Q: How can a small protein hold onto a strand that shows its neighbors both a backbone hungry for hydrogen bonds and a mixed row of side chains, some aromatic, some acidic? That is the problem posed by this site on a TIGR00730 family protein from Enterococcus. The binder is a minibinder of 63 residues.

Target sequence: MRVTVCCCTRLENEEKLAKTARAIGNALAKNHIELVYCGPLAGLMREIVKGVFEKEGAVIGIYPSGSFAEELPPIVTGSSTYTEFYTDTREEQTQQLLEMSDAYLVLPGGFGTLEELSAVCSFTTLGPLSGKPIGVLMTEGLNDGLKPLLKMFEASSFAWAELSETLFFLSDVESLIQRLAAMGSGKECLAG

Starting binder: GPHPTRIFASNRSLIGYAINPGLDLTGVPAAELARLREAAKHLSREELADRIRELARRWPARR

Backbone model:
């Protein structure tokens, strides 16, 4: 099972969220979930990858043409794996981030988080990726505004009603990852 | 071993990868690039670099 993590936060608040990022990486690996991400490998994303490697998990990095892959933290434990996937374009990078994974995890961030959530929701309701679960991590004061906003969209009678079955919000990392794992492995509504 | 698995979506992405070490693969036949892309899934970084240098020498870029 693969999960794309939507996150690219700056080093501001790194200390405040660093333990959460490591816990996310640990939980992904413990649940046998491959992490899918795109660069840069900085801030929270770097801490998540360290957490995955701490528990001998697997990581897939997606890099567009002509980009220079940054050095990962050393794989110091025996069964950790890393795949570098090189696309021709940024558009193909985005497409692979969405199509390669069984589920999506949205972490705290600014407008970049809103942009990524919007893209994932659109692909999972209107496109061939319909029915893939989307988990949103609710931290104190972060991402709290997204839930009311999405409820307003559902009330407008557009094709967003399908998200109520696949989009969910949790504040506990372990519960969030376990729910993604359960929903992603049992997703029969996506005809293969 | 302890190396990444490297997957290139096309010959273009492999050519882009080689630019950083200063190697030009634009003169290499498409079939040879495709064979290297398949092999790259199992090559170490050093092994891939050696193969890229060999191809660049054998098929110099057009002028």
């Amino acid at each position: 099972m693969r999960v794309t993590v939507c996150c690219c936060t700056r080093l501001e608040n790194e200390e405040k969220l660093a333990k959460t990022a490591r816990a996310i990486g640990n939980a992904l690996a413990k649940n046998h979930i491959e992490l899918v991400y795109c660069g840069p490998l900085a801030g929270l994303m770097r801490e998540i990858v360290k957490g995955v490697f701490e528990k001998e998990g697997a990581v897939i990095g997606i890099y567009p043409s002509g980009s220079f892959a940054e050095e990962l933290p050393p794989i110091v434990t025996g069964s950790s794996t890393y795949t570098e996937f090189y696309t021709d374009t940024r558009e193909e990078q985005t497409q692979q981030l969405l199509e390669m994974s069984d589920a999506y995890l949205v972490l705290p961030g600014g407008f970049g988080t809103l942009e990524e959530l919007s893209a994932v929701c659109s692909f999972t309701t209107l496109g061939p990726l319909s029915g893939k679960p989307i988990g949103v991590l609710m931290t104190e004061g972060l991402n709290d505004g997204l839930k009311p906003l999405l409820k307003m969209f559902e009330a407008s009678s557009f094709a967003w009603a399908e998200l109520s079955e696949t989009l969910f919000f949790l504040s506990d990392v372990e519960s969030l990852i376990q729910r993604l794992a359960a929903m992603g492995s049992g997703k029969e509504c996506l005809a293969g | 071993g302890p190396h990444p698995t490297r997957i290139f979506a096309s010959n273009r992405s492999l050519i882009g990868y080689a630019i950083n070490p200063g190697l030009d693969l634009t003169g290499v036949p498409a079939a040879e690039l495709a064979r290297l892309r398949e092999a790259a899934k199992h090559l170490s970084r050093e092994e891939l670099a050696d193969r890229i240098r060999e191809l660049a020498r054998r098929w110099p870029a057009r002028r």

What does the starting design do there?

A: It lays its own first strand along target residues T81 to T87. The backbones of binder T5, I7 and A9 pair with those of target Y82, E84 and Y86. Binder R6 forms a salt bridge with target E84, binder F8 lies against target Y86, and the first helix brings R12 and S13 to target D88 and N20 to target F68. All of this, the shapes and the rankings alike, comes from computer models, so every statement about binding is a forecast and not a measurement.

Q: Take A9I first. Residue 9 is in the loop just after the binder's strand. What happens?

A: This candidate is a far poorer predicted binder, so A9 stays. In the starting design, the backbone of A9 pairs with that of target Y86. With I9 the model gives no placement worth trusting, so its new contacts can't be read. One inference is that a bulky, greasy side chain suits this spot poorly, with acidic D88 close by.

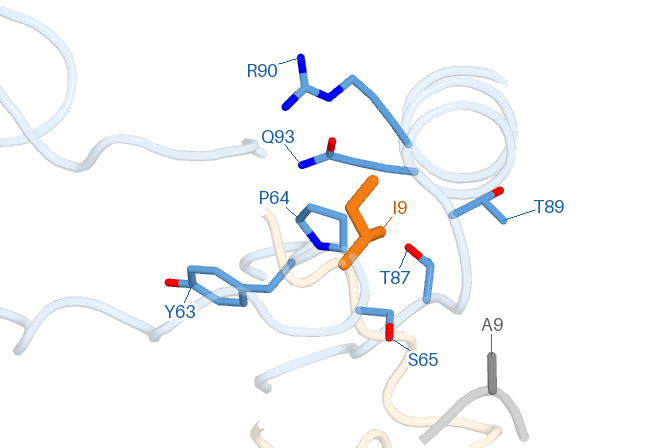
Mutation A9I, with the old side chain in gray, the new one in orange and target residues including T87, T89 and R90 in blue, laid onto the earlier design's pose. Here and below, any dashes link polar atoms that lie close in one sampled model; a bond that most other predictions lack is treated as absent in the text.

Q: Next is S13D, at the start of the first helix. Does an acid work there?

A: Computed binding goes down by a large margin, and the starting design remains the best so far. S13 uses its side chain to hydrogen-bond to the backbone of target Y86, while its own backbone hydrogen-bonds to target D88. The model can't place D13 reliably. Like charges repel, so an acid beside D88 is a likely part of the trouble.

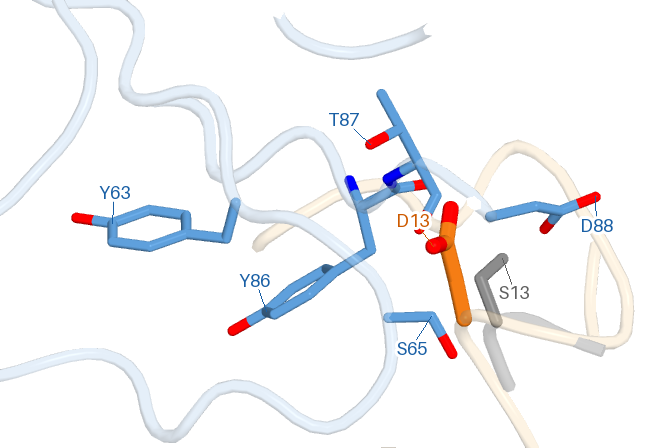
Mutation S13D near target Y86, T87 and D88, laid onto the earlier design's pose.

Q: Now two mutations together: I7V in the strand and N20I toward the end of the first helix. How does the pair fare?

A: It ranks far lower, and neither change is kept. I7 touches target T83 and F85 while its backbone pairs with E84 and Y86; N20 rests against target F68. No dependable pose comes back for the double mutant. I7V only trims a greasy side chain, whereas N20I swaps a polar one for a greasy one, but nothing here says which of them does the harm.

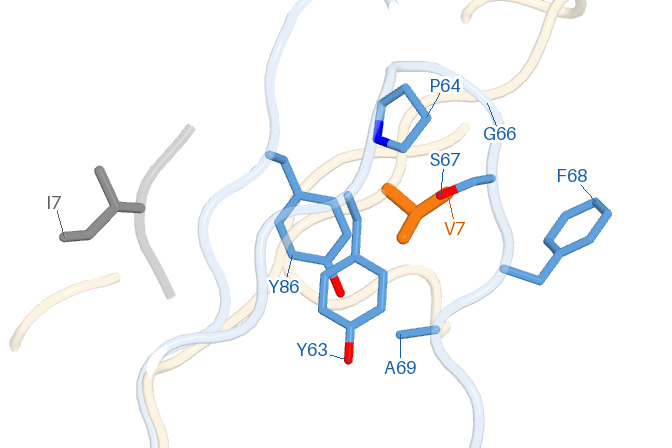
Mutation I7V near target F68 and Y86, laid onto the earlier design's pose.

Q: What about R6V, which replaces the strand's arginine with valine?

A: Predicted binding is much weaker, so R6 stays. The arginine lies along target E84 and forms a salt bridge with it. Valine has no charge to offer that acid, which may contribute, but the modelled position of V6 is too uncertain to show what replaces the lost contact.

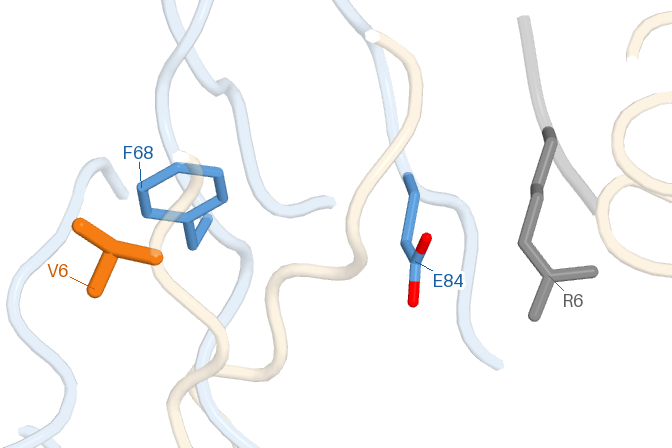
Mutation R6V near target F68 and E84, laid onto the earlier design's pose.

Q: N20 comes up again, this time alone, as N20R. Does a long, charged side chain do any good?

A: Yes, it is a better predicted binder, and R20 joins the best design so far. Both N20 and R20 rest against target F68, so the list of contacts doesn't separate them. The inference is one of size: arginine's longer side chain can cover more of the aromatic ring.

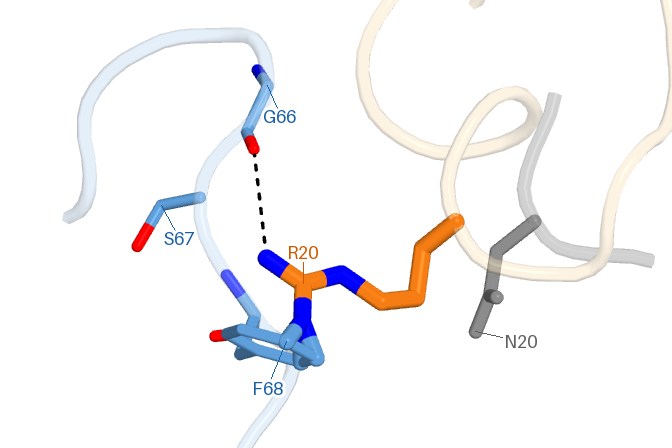
Mutation N20R near target G66, S67 and F68.

Q: With R20 in place, S13Y puts a large aromatic ring at the start of the helix. What is its outcome?

A: A large predicted loss; S13 is kept. The serine's hydrogen bonds to Y86 and D88 of the target belong to a small side chain sitting close to the strand. The model finds no reliable place for Y13, and the plainest inference is that tyrosine is too big for the space.

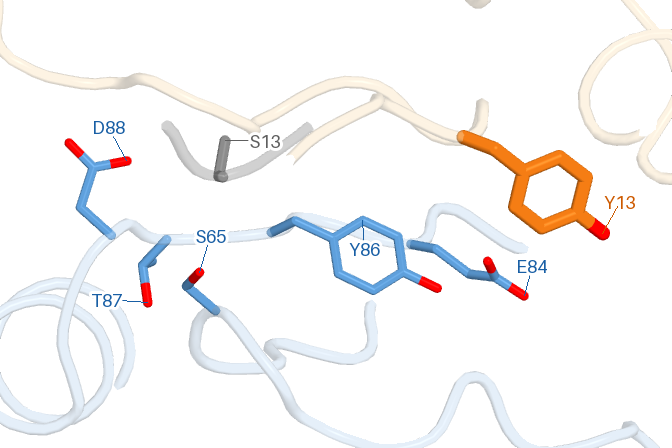
Mutation S13Y near target E84, Y86 and D88, laid onto the earlier design's pose.

Q: F8D swaps the strand's phenylalanine for an acid. Where does that candidate land?

A: Far below the best design so far in the predicted ranking, so F8 remains. The phenylalanine's contact is with target Y86, one aromatic ring against another. D8 has no trustworthy pose. A small charged group can't replace that greasy contact, which probably accounts for at least part of the drop.

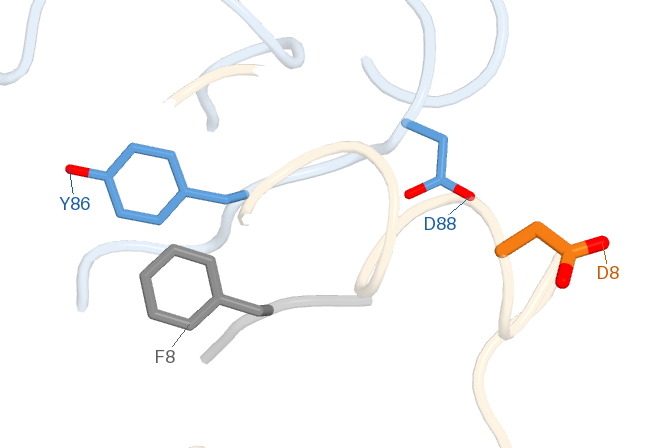
Mutation F8D near target Y86 and D88, laid onto the earlier design's pose.

Q: Back to position 13 with S13N, which is polar, uncharged and only a little larger than serine. Is that close enough?

A: No, computed binding falls sharply, and S13 stays. This time the model does place the new residue. N13 touches target Y86, T87 and D88, its side chain hydrogen-bonds to the backbone of T87, and its backbone still hydrogen-bonds to D88. What goes missing is the serine side chain's bond to the backbone of Y86. On paper the contacts look about as rich as before, so they don't explain so large a drop.

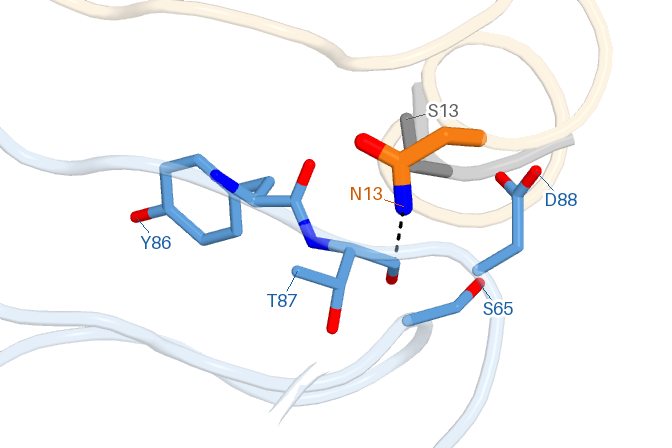
Mutation S13N near target S65, Y86, T87 and D88.

Q: Two mutations again: P4Y at the start of the strand and S13A in the helix. What do they do together?

A: Together they make a better predicted binder, and both are carried forward. P4 touched target Y82 and E84; Y4 instead meets P73, V76 and Y82, a greasier set that an aromatic ring should suit. A13 gives up the serine side chain's hydrogen bond and rests against target T87. Nearby, binder H3 gains a side-chain hydrogen bond to the backbone of S80 and backbone pairing with Y82, while binder S10 loses its hydrogen bond to D88. The gain belongs to the pair, since neither mutation is tested alone.

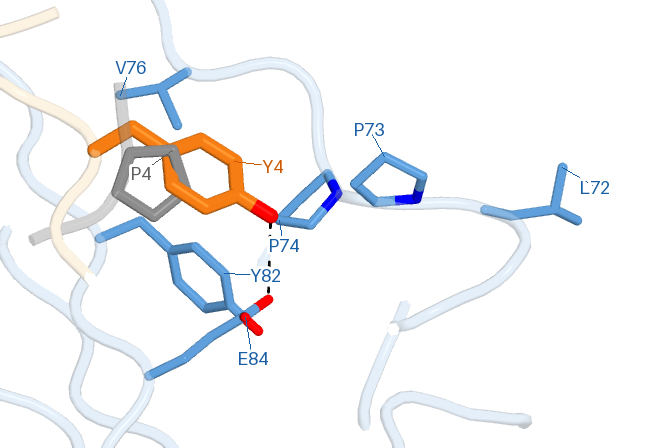
Mutation P4Y near target P73, V76, Y82 and E84.

Q: On that new best, I7K and A9Q are made together. Do a charge in the strand and a polar side chain in the loop help?

A: The double mutant ranks far lower, and neither mutation is kept. Yet K7 keeps every listed contact of I7, namely T83, F85 and the backbone pairing with E84 and Y86. Q9 even adds to what A9 had, reaching T87, D88 and E92 and hydrogen-bonding to E92 and the backbone of D88. More hydrogen bonds don't bring a better prediction here, and this candidate can't show which mutation is at fault.

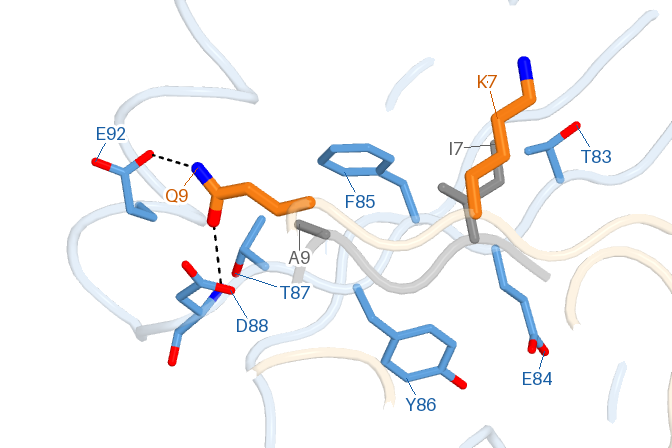
Mutations I7K and A9Q near target T83, F85, D88 and E92.

Q: Then what does A9Q do by itself?

A: Predicted binding is essentially unchanged, so the best design so far keeps A9. Q9 makes the same new hydrogen bonds, to E92 and to the backbone of D88, and binder S10 regains its bond to D88. Against that, binder Y4 loses touch with target V76. Gains and losses may roughly cancel. Glutamine alone seems harmless, which turns suspicion toward K7 in the previous pair.

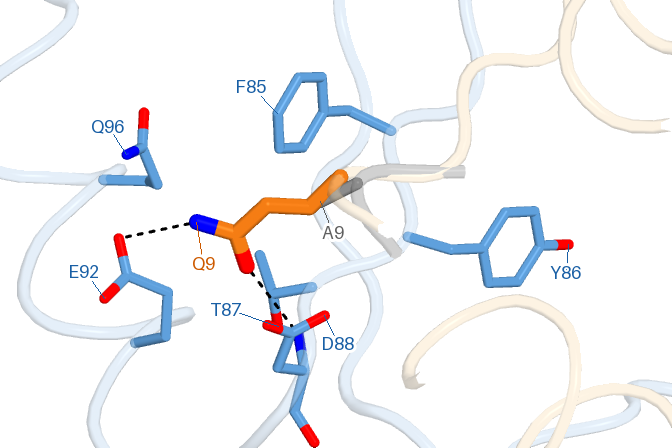
Mutation A9Q near target F85, T87, D88 and E92.

Q: I7K returns, now with R12K in the first helix. Lysine for arginine keeps the charge, so what is the result?

A: A much poorer predicted binder, and both original residues stay. K7 again shows the same contacts as I7. R12 sits against target D88, whereas K12 makes only marginal contact with S65 and D88. That could cost something, but the two mutations aren't separated here.

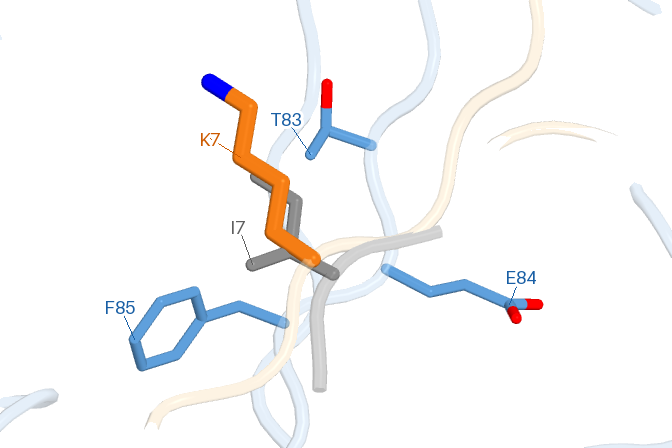
Mutation I7K near target T83, E84 and F85.

Q: And I7K with nothing else changed?

A: Computed binding still goes down a long way, so I7 stays, and this time the loss belongs to lysine alone. Its listed contacts match isoleucine's; the only recorded change is that Y4 no longer reaches V76, which also happens with the harmless A9Q. The likelier reason is chemical: a charged side chain gains little from lying against greasy F85.

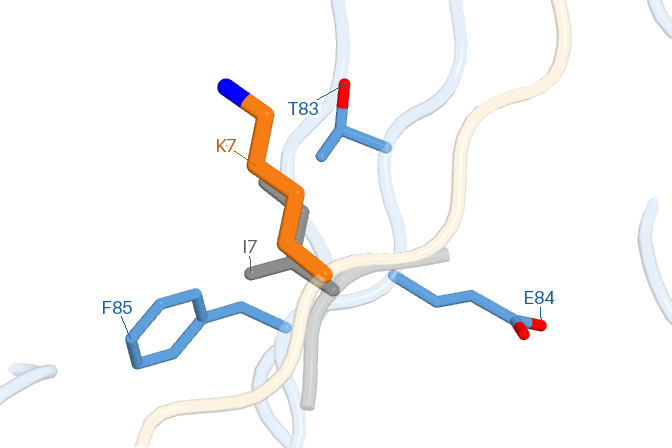
Mutation I7K, made alone, near target T83, E84 and F85.

Q: F8H keeps a ring at position 8 but makes it smaller and more polar. Is a ring enough?

A: Apparently not, as this candidate ranks far lower and F8 is retained. H8 has no pose that can be relied on, so its contacts are unknown. Together with F8D, it suggests that the spot facing target Y86 calls for a greasy side chain, not merely an aromatic one.

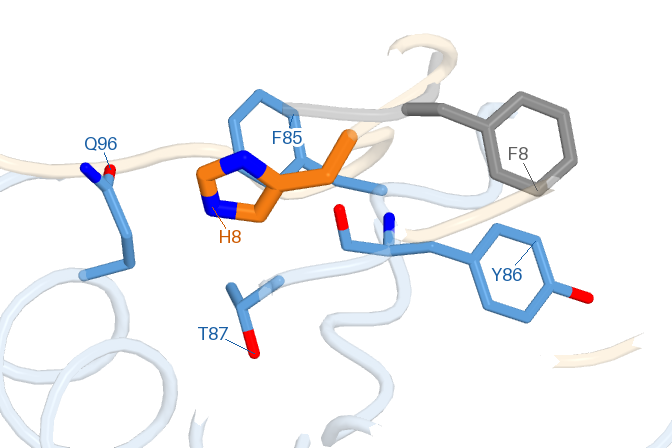
Mutation F8H near target F85, Y86 and T87, laid onto the earlier design's pose.

Q: Next come R6T in the strand and P21F at the end of the first helix. What does this pair do?

A: It brings a predicted gain, and both mutations enter the best design so far. T6 gives up arginine's salt bridge with target E84 and touches Y86 instead. So that bridge is not indispensable, at least in this setting, and its loss can't fully explain the poor showing of R6V. Neither P21 nor F21 has a lasting contact with the target, so any effect of F21 would be indirect. How the credit divides is unknown.

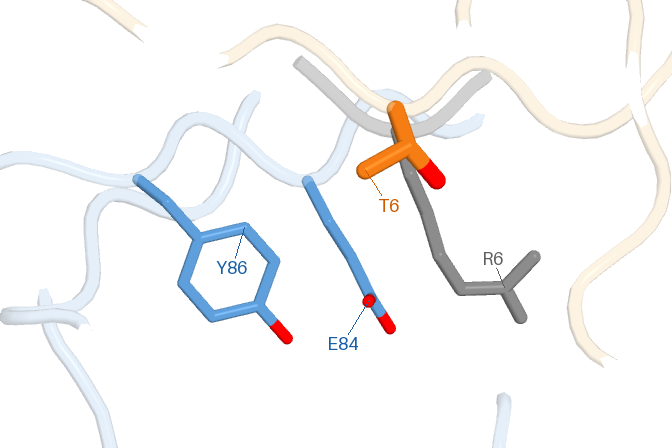
Mutation R6T near target E84 and Y86.

Q: Now I7F in the strand, along with A13S, which restores the original serine. Does the pair improve on that?

A: No, predicted binding is far weaker, and I7 and A13 stay. F7 keeps the listed contacts of I7. S13 gains hydrogen bonds to Y86, T87 and D88, while A13's backbone bond to S65 disappears and Y4 loses P73. The contacts don't account for such a drop. Phenylalanine's extra bulk is one possible cause, but the pair leaves that open.

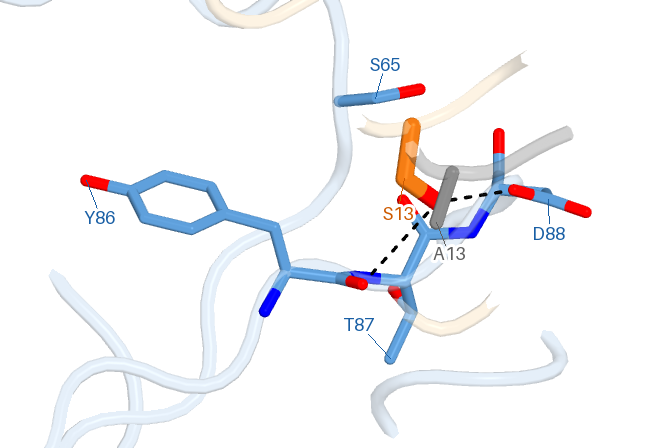
Mutation A13S near target S65, Y86, T87 and D88.

Q: Which design ends up on top, then?

A: The one carrying P4Y, R6T, S13A, N20R and P21F. It is a far better predicted binder than the starting design, and its modelled interface is a confident one.

Final design: GPHYTTIFASNRALIGYAIRFGLDLTGVPAAELARLREAAKHLSREELADRIRELARRWPARR

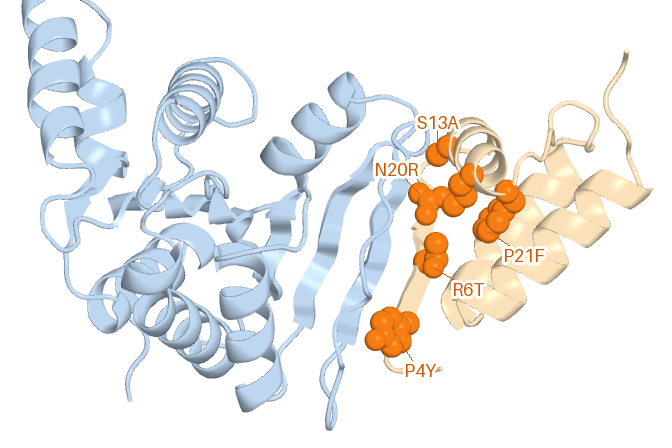
The whole final complex, with the target in pale blue, the binder in pale orange and the side chains that differ from the start as orange spheres.

Q: What does this target want from a binder?

A: First, a strand to pair with its own. In the final model the backbones of H3, T5, I7 and A9 do this along target Y82, E84 and Y86. Next, the predictions favor greasy side chains at two strand positions: isoleucine at 7, against T83 and F85, where lysine alone is costly, and phenylalanine at 8, against Y86, where aspartate and histidine both fail.

Position 13, close to T87 and D88, favors something small. Aspartate, asparagine and tyrosine all rank far lower than serine, and alanine arrives in a winning pair. Position 20 favors a long arginine over F68, the clearest single gain. Tyrosine at 4, near P73, V76 and Y82, and threonine at 6 look favorable, though each came with a partner. Position 9 accepts alanine or glutamine but not isoleucine.

For the acids, the final model has R12 in a salt bridge with D88 and R45 in one with E84, so basic residues are sensible there, though neither has been tested alone. What to avoid is an acid near D88, a charge against F85, and the habit of counting hydrogen bonds: several candidates gain them and still rank no higher.